# Fitting a nanobody to an anti-sigma factor antagonist

The target, an anti-sigma factor antagonist from Bacillaceae: MIHFSTKEENERLEVTFEGDLDIDSTEVIGEQLLPLMGKYKSVLINFEQVPFVDSSGIGLLLDMVQTLGEAGTDVTISHVQKDVQDVFELLQIPDILGEGVVI

The starting nanobody: EVQLVESGGGVVQPGRSLRLSCAASGFTIENYLMHWVRQAPGKGLEWIGNIMFRGVTNYNPSLKSLVTISRDDSTNTLYLQMNSLRAEDTAIYYCARRSFGFYYPGGNPRALDYWGKGTLVTVSS

Predicted structure:
């Protein structure tokens, strides 16, 4: 399950994830994060403290980014750890999310 | 507890306009993706459209010229304006809240966790 902290800088929201991105993260993301991030036109998500993602967690991430994109919120993801980055590359997540999302 | 209550349905003549309402309670409508869906007699569910964060709307392309979705955040109410109604618009109209974690483009009905009980619209001369 992930936890998060936020920092607003002007009209941009910076979100730091902490913990495992898995099925237990569904309520945090859906009920807390998504409504909050949807208030901003630009959101940066820092993955520095996310050591693990599973298939459910990938699905949650895809849903979140695509939903925000449809609403006109630009999402970027930064500081992805090596093990998680390897999973992203294997599953071609940067290609699915679109150019400029994973940095 | 989350509740959605549709109203404004009834019998209308072809060519008329009608506005449906959906009163939401138990959550702040502004913070969720809200959808309108309809089901004509003997047919499957048809997605009409949604309203998202900051009021961004998306519509079923086949219905886009006929419908407008809006909301009033101060009364926590979702609206569906329908114009130039036709007999094929006869249906039960539902408002629904999208569940997170199972994304389908175009408002897949299985992605909707709370539904109203619907309001019947009958277009008849």
């Amino acid at each position: 399950m992930i936890h998060f902290s936020t920092k607003e800088e002007n009209e941009r929201l910076e979100v730091t994830f902490e913990g495992d991105l898995d099925i237990d993260s569904t309520e945090v993301i859906g009920e807390q994060l998504l409504p909050l991030m949807g208030k901003y036109k630009s959101v940066l998500i820092n993955f520095e403290q996310v050591p693990f993602v599973d298939s459910s967690g990938i699905g949650l991430l895809l849903d979140m980014v695509q939903t925000l994109g449809e609403a006109g919120t630009d999402v970027t993801i930064s500081h992805v750890q090596k093990d998680v980055q390897d999973v992203f590359e294997l599953l071609q997540i940067p290609d699915i999310l679109g150019e400029g999302v994973v940095i | 507890e989350v509740q959605l209550v549709e109203s404004g349905g009834g019998v209308v003549q072809p060519g008329r306009s009608l506005r449906l309402s959906c009163a939401a309670s138990g959550f702040t409508i502004e913070n969720y993706l809200m959808h309108w869906v309809r089901q004509a007699p003997g047919k499957g569910l048809e997605w009409i459209g949604n309203i998202m964060f900051r009021g961004v709307t998306n519509y079923n392309p086949s219905l886009k010229s006929l419908v407008t979705i809006s909301r009033d955040d101060s009364t926590n109410t979702l609206y569906l304006q329908m114009n130039s109604l036709r007999a094929e618009d006869t249906a039960i109209y539902y408002c629904a809240r999208r569940s997170f974690g199972f994304y389908y483009p175009g408002g897949n009905p299985r992605a909707l966790d709370y539904w109203g009980k619907g309001t019947l619209v009958t277009v008849s001369s």

The site is mostly helical. Target residues Ile29, Leu34, Leu60 and Met64 form a hydrophobic patch, Asp63, Gln66, Thr67 and Glu70 make a polar stripe, and loops around Tyr40 and Thr73 border the helices. Numbering is sequential along each chain and follows no antibody scheme.

Each trial mutates the incumbent, the best nanobody so far. All structures and binding outcomes here come from computation, not experiment.

## Trial 1

Arginine 54 to isoleucine, with phenylalanine 102 to lysine, ranks lower than the start. In CDR2, Arg54 hydrogen-bonds to target Thr73 and the backbone of Gly38, Tyr40 and Ala71, which an isoleucine side chain cannot do. That loss is a plausible cause, though the variant has no reliable pose.

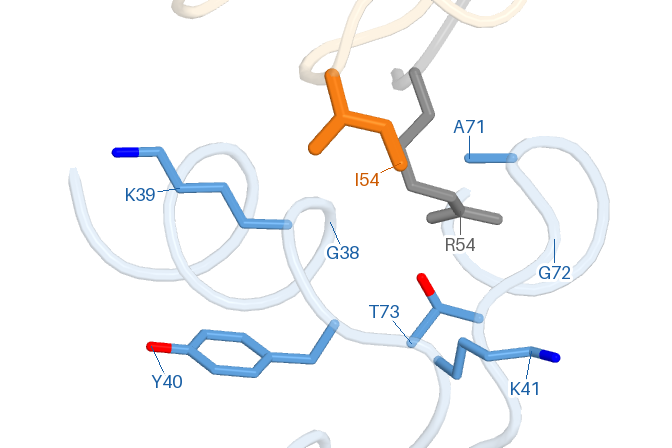
Arginine 54 (gray) to isoleucine (orange), with target residues including Gly38, Tyr40 and Ala71 in blue. Dashes in these pictures mark polar contacts in a single prediction; the text follows the consensus of the predictions, so the two can differ.

## Trial 2

Arginine 54 to valine and arginine 98 to glycine weaken predicted binding. Arg98, in CDR3, forms a salt bridge with target Asp63 and a hydrogen bond to Thr67. The new pose is uncertain, but two polar anchors are gone at once.

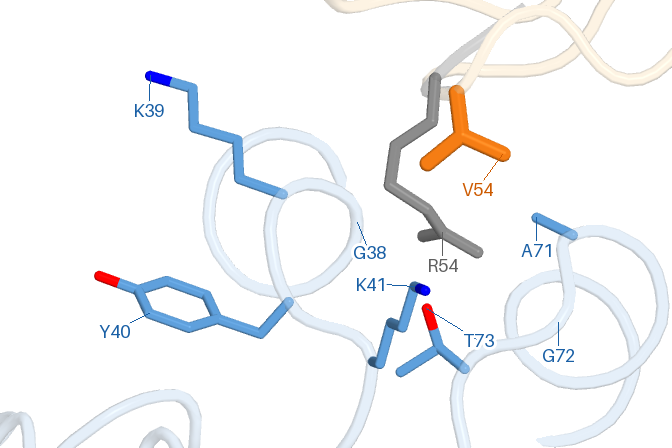
Arginine 54 to valine, overlaid on the earlier pose near target Gly38, Tyr40 and Thr73.

## Trial 3

With asparagine 31 to isoleucine and arginine 98 to glutamine, the design ranks lower. Asn31, in CDR1, rests against target Pro35; where isoleucine would sit is unclear. Neutral glutamine cannot form a salt bridge with target Asp63, which may explain the drop.

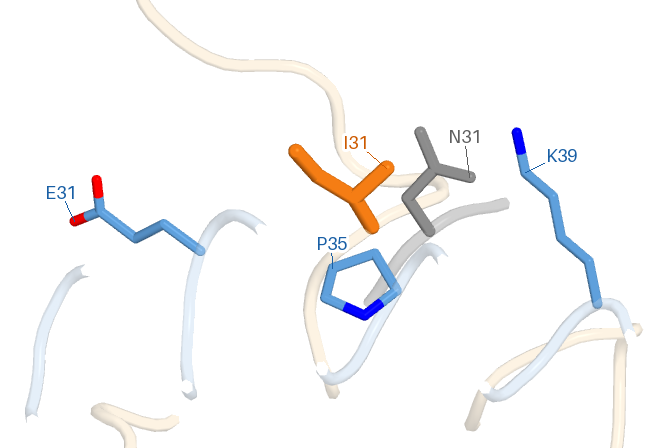
Asparagine 31 to isoleucine, near target Glu31, Pro35 and Lys39.

## Trial 4

Arginine 54 to alanine plus tyrosine 103 to glycine ranks lower. The mutations remove both the hydrogen-bonding arginine tip and the ring that lies against target Asp63 and Gln66. No dependable pose emerges, and either loss could matter.

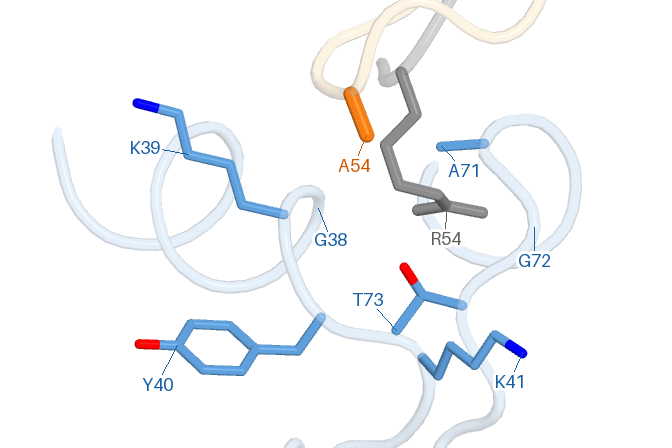
Arginine 54 to alanine, beside target Gly38, Tyr40 and Ala71.

## Trial 5

The variant carrying arginine 98 to glutamine and phenylalanine 100 to isoleucine is predicted to bind more weakly. Phe100 spans the target's hydrophobic patch, which a shorter, branched side chain probably covers less well. The charge facing target Asp63 also goes, and the binder cannot be placed with confidence.

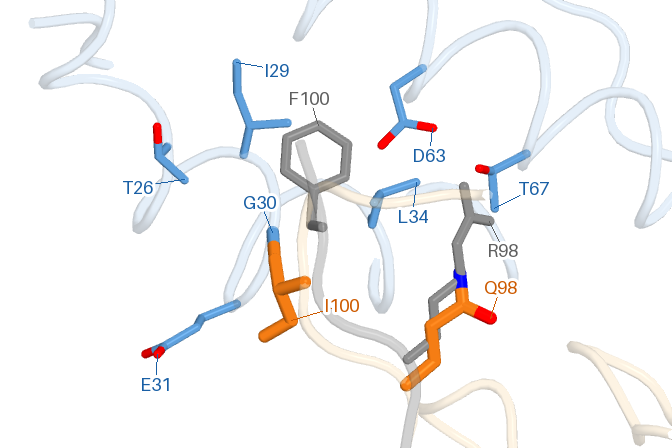
Phenylalanine 100 to isoleucine and arginine 98 to glutamine, near target Leu34, Asp63 and Thr67.

## Trial 6

Methionine 52 to leucine, with serine 99 to glycine, ranks higher and becomes the incumbent. Leu52 keeps methionine's packing against target Glu70 and Ala71 but loses Thr67, while binder Val56 leaves Ala71. Neither residue at position 99 touches the target steadily, so the contacts do not explain the gain.

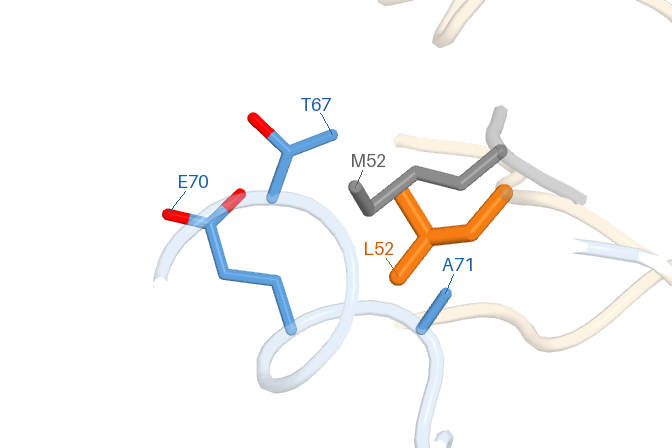
Methionine 52 to leucine, beside target Thr67, Glu70 and Ala71.

## Trial 7

Arginine 98 to tryptophan and phenylalanine 100 to valine send the design far down the ranking. Its pose is unresolved, but tryptophan offers target Asp63 no positive charge, and valine is probably too small to cover the hydrophobic patch.

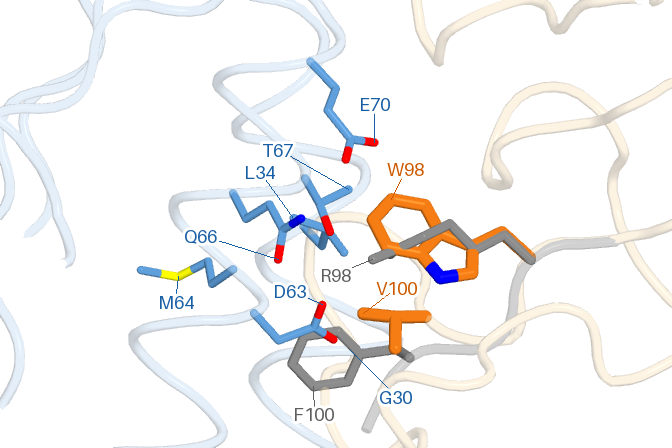
Phenylalanine 100 to valine and arginine 98 to tryptophan, overlaid on the earlier pose near target Leu34 and Asp63.

## Trial 8

Leucine 33 to valine, arginine 98 to lysine and glycine 99 to alanine give much tighter predicted binding, and all three carry forward. Lys98 keeps the salt bridge to target Asp63 without arginine's hydrogen bond to Thr67. Val33 only grazes Thr67, where leucine packed, and Ala99 brushes Asp63.

Elsewhere, binder Val56 regains target Ala71, and binder Tyr103 loses target Leu62. Slimmer side chains at 33 and 98 may let the nanobody settle better, but the contacts alone do not account for so large a gain.

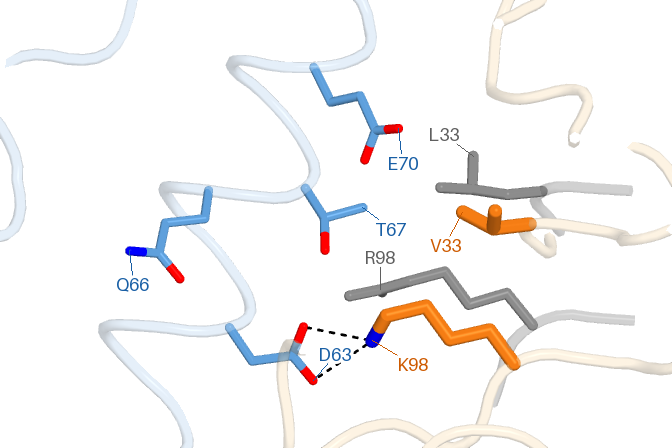
Arginine 98 to lysine and leucine 33 to valine, near target Asp63 and Thr67.

## Trial 9

Asparagine 31 to valine, arginine 54 to alanine and glycine 101 to isoleucine rank far lower. Arg54's hydrogen bonds go, and a bulky side chain arrives where the binder's backbone bonds to target Asp63. Crowding there is plausible, but no trustworthy pose confirms it.

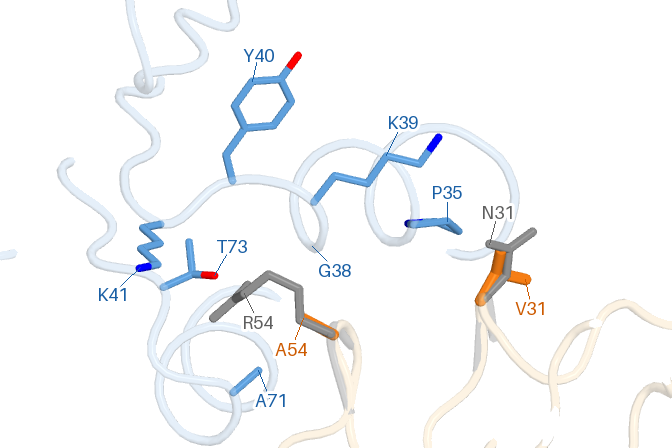
Arginine 54 to alanine and asparagine 31 to valine, overlaid on the earlier pose near target Pro35 and Gly38.

## Trial 10

After asparagine 50 to leucine and tyrosine 103 to arginine, predicted binding is much weaker. In the incumbent, both residues hydrogen-bond to target Glu70, and the tyrosine also lies against Asp63 and Gln66. Leucine cannot make that bond, and arginine may replace the ring poorly, though the new arrangement is uncertain.

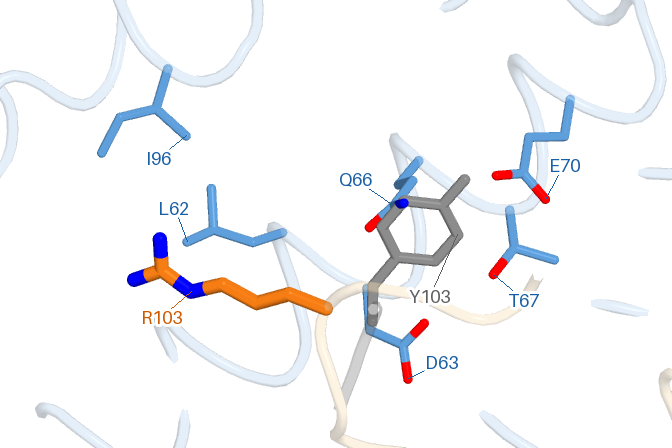
Tyrosine 103 to arginine, near target Asp63, Gln66 and Glu70.

## Trial 11

Alanine 99 to glycine with asparagine 108 to aspartate is predicted to bind more tightly and takes over as incumbent. Position 99 still just brushes target Asp63, and 108 makes no lasting contact. However, binder Lys98 gains a hydrogen bond to target Thr67, and binder Tyr103 regains target Leu62. This suggests an indirect effect on CDR3's shape, from either mutation or both.

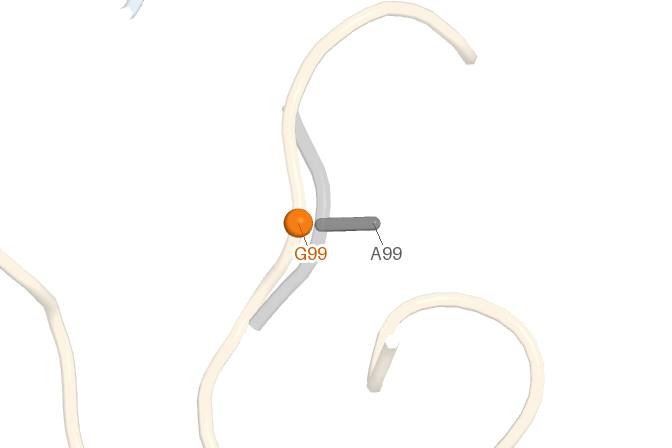
Alanine 99 to glycine, with no target residue close enough to draw.

## Trial 12

Asparagine 31 to valine plus arginine 54 to threonine ranks far lower. Val31 keeps the contact with target Pro35, but Thr54 merely rests on target Gly38, without arginine's hydrogen bonds. Binder Phe53 trades target Gly38 and Ala71 for Pro35. A new hydrogen bond from binder Tyr32 to target Glu31 apparently cannot compensate.

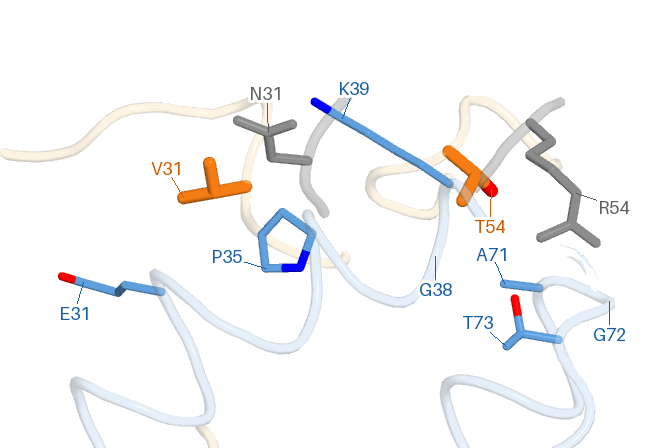
Arginine 54 to threonine and asparagine 31 to valine, near target Pro35, Gly38 and Ala71.

## Trial 13

Valine 56 to isoleucine and phenylalanine 100 to tryptophan sharply weaken predicted binding. Ile56 touches target Ala71 as valine does. Trp100 gains a hydrogen bond to the backbone of target Gly30 but loses Ile29, Leu60, Asp63 and Met64, suggesting that the larger ring cannot seat in the patch.

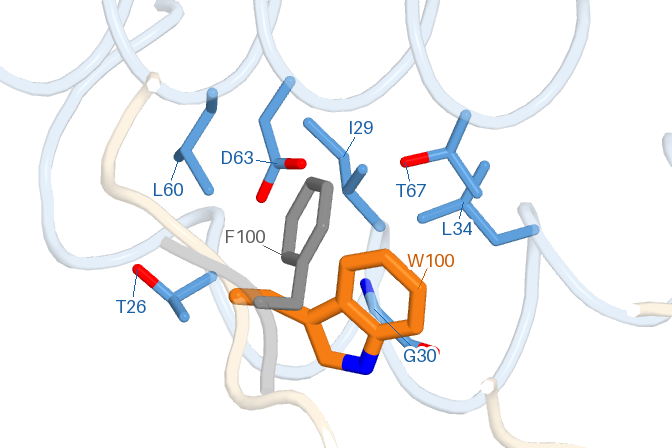
Phenylalanine 100 to tryptophan, near target Gly30, Leu34 and Leu60.

## Trial 14

Together, asparagine 31 to aspartate, glycine 99 to serine and tyrosine 104 to asparagine rank far lower. Their own contacts hardly change. Binder Lys98 loses its hydrogen bond to target Thr67, while binder Phe102 gains a backbone bond to target Asp63, leaving the size of the drop unexplained.

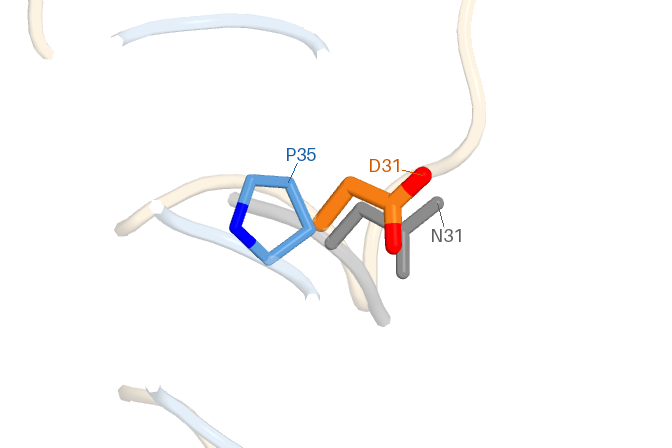
Asparagine 31 to aspartate, beside target Pro35.

## Trial 15

With arginine 54 to glutamate and phenylalanine 100 to arginine, the nanobody is predicted to bind much more weakly. No pose is convincing, but both changes look mismatched: glutamate cannot donate hydrogen bonds to the target's backbone carbonyls, and arginine brings a charge to the hydrophobic patch.

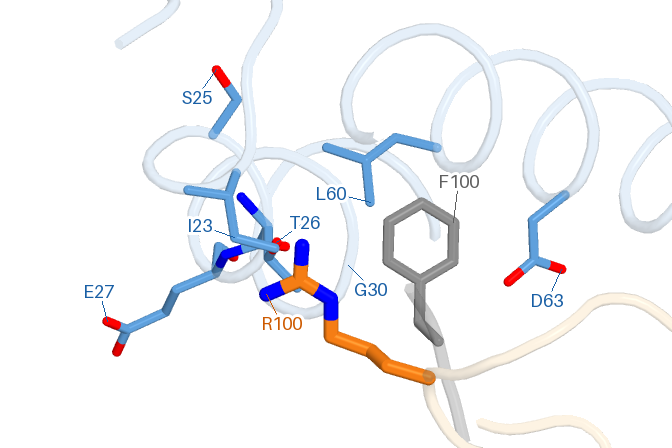
Phenylalanine 100 to arginine, overlaid on the earlier pose near target Thr26, Gly30 and Leu60.

## Trial 16

Tyrosine 32 to phenylalanine with asparagine 50 to arginine ranks lower. Either ring at 32 only skims target Glu31. Arg50 forms a salt bridge with target Glu70, which asparagine now scarcely reaches. The contacts do not explain the decline, although the cost of stripping water from charged groups can outweigh their attraction.

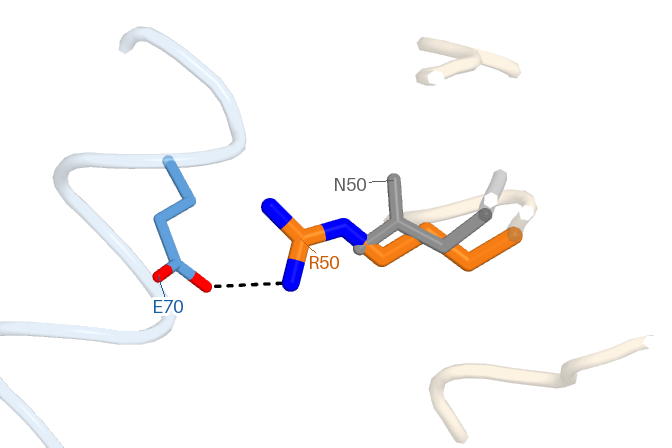
Asparagine 50 to arginine, beside target Glu70.

## Trial 17

Phenylalanine 100 to methionine and proline 105 to methionine weaken predicted binding. Met100 retains target Leu34 and Leu60 and adds Thr26, but loses Ile29 and Met64. Position 105 gives up a faint contact with target Gln66. Poorer coverage of the patch or a floppier loop could be responsible.

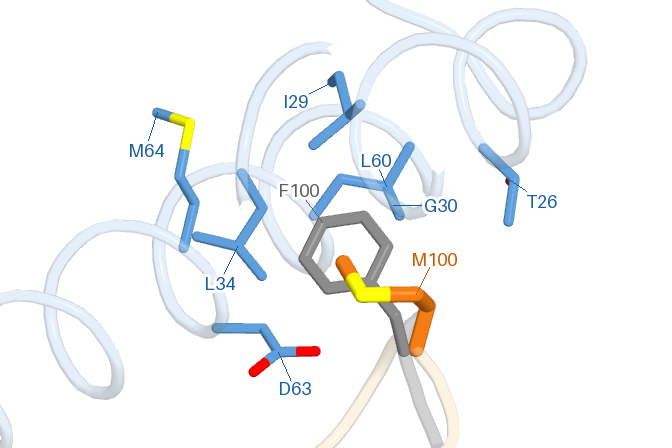
Phenylalanine 100 to methionine, near target Ile29, Leu34, Leu60 and Met64.

## Trial 18

Glycine 101 to valine plus tyrosine 103 to tryptophan ranks far lower. Trp103 adds packing on target Asp63 and a hydrogen bond to Gln66, but Val101 loses glycine's backbone bond to Asp63. Binder Phe53, Lys98 and Phe100 lose their links to target Ala71, Thr67 and Ile29, respectively, so the added bulk may shift the wider interface.

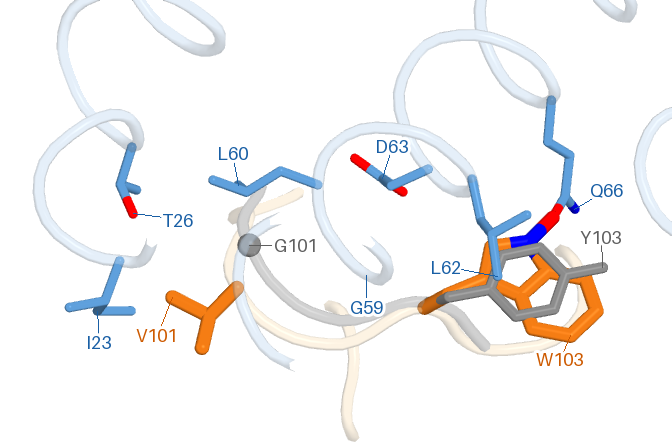
Tyrosine 103 to tryptophan and glycine 101 to valine, near target Thr26, Asp63 and Gln66.

## What this target wants

The best design is the incumbent from trial 11: EVQLVESGGGVVQPGRSLRLSCAASGFTIENYVMHWVRQAPGKGLEWIGNILFRGVTNYNPSLKSLVTISRDDSTNTLYLQMNSLRAEDTAIYYCARKGFGFYYPGGDPRALDYWGKGTLVTVSS

It ranks far above the start and has a confidently predicted interface. It carries leucine 33 to valine, methionine 52 to leucine, arginine 98 to lysine, serine 99 to glycine and asparagine 108 to aspartate.

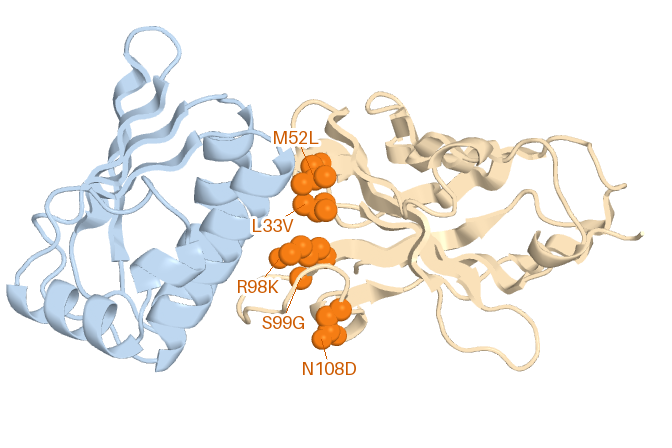
The final complex, with the target pale blue, the binder pale orange and side chains that differ from the start as orange spheres.

Every trial combines mutations, so preferences at single positions are inferences. The predictions favor three anchors on the binder: arginine at 54, donating hydrogen bonds where the target's helices end; a positive charge at 98, lysine in the best design, facing target Asp63; and phenylalanine at 100, covering the hydrophobic patch.

Around these, they favor nonpolar Leu52, Phe53 and Val56 against target Ala71, Tyr103 against target Leu62 and Gln66, and glycine at 101, whose backbone bonds to target Asp63. They argue against replacing Arg54, neutralizing position 98, resizing or charging Phe100, and adding bulk at 101. In these models, variants that gain a new contact while disturbing an anchor rank lower.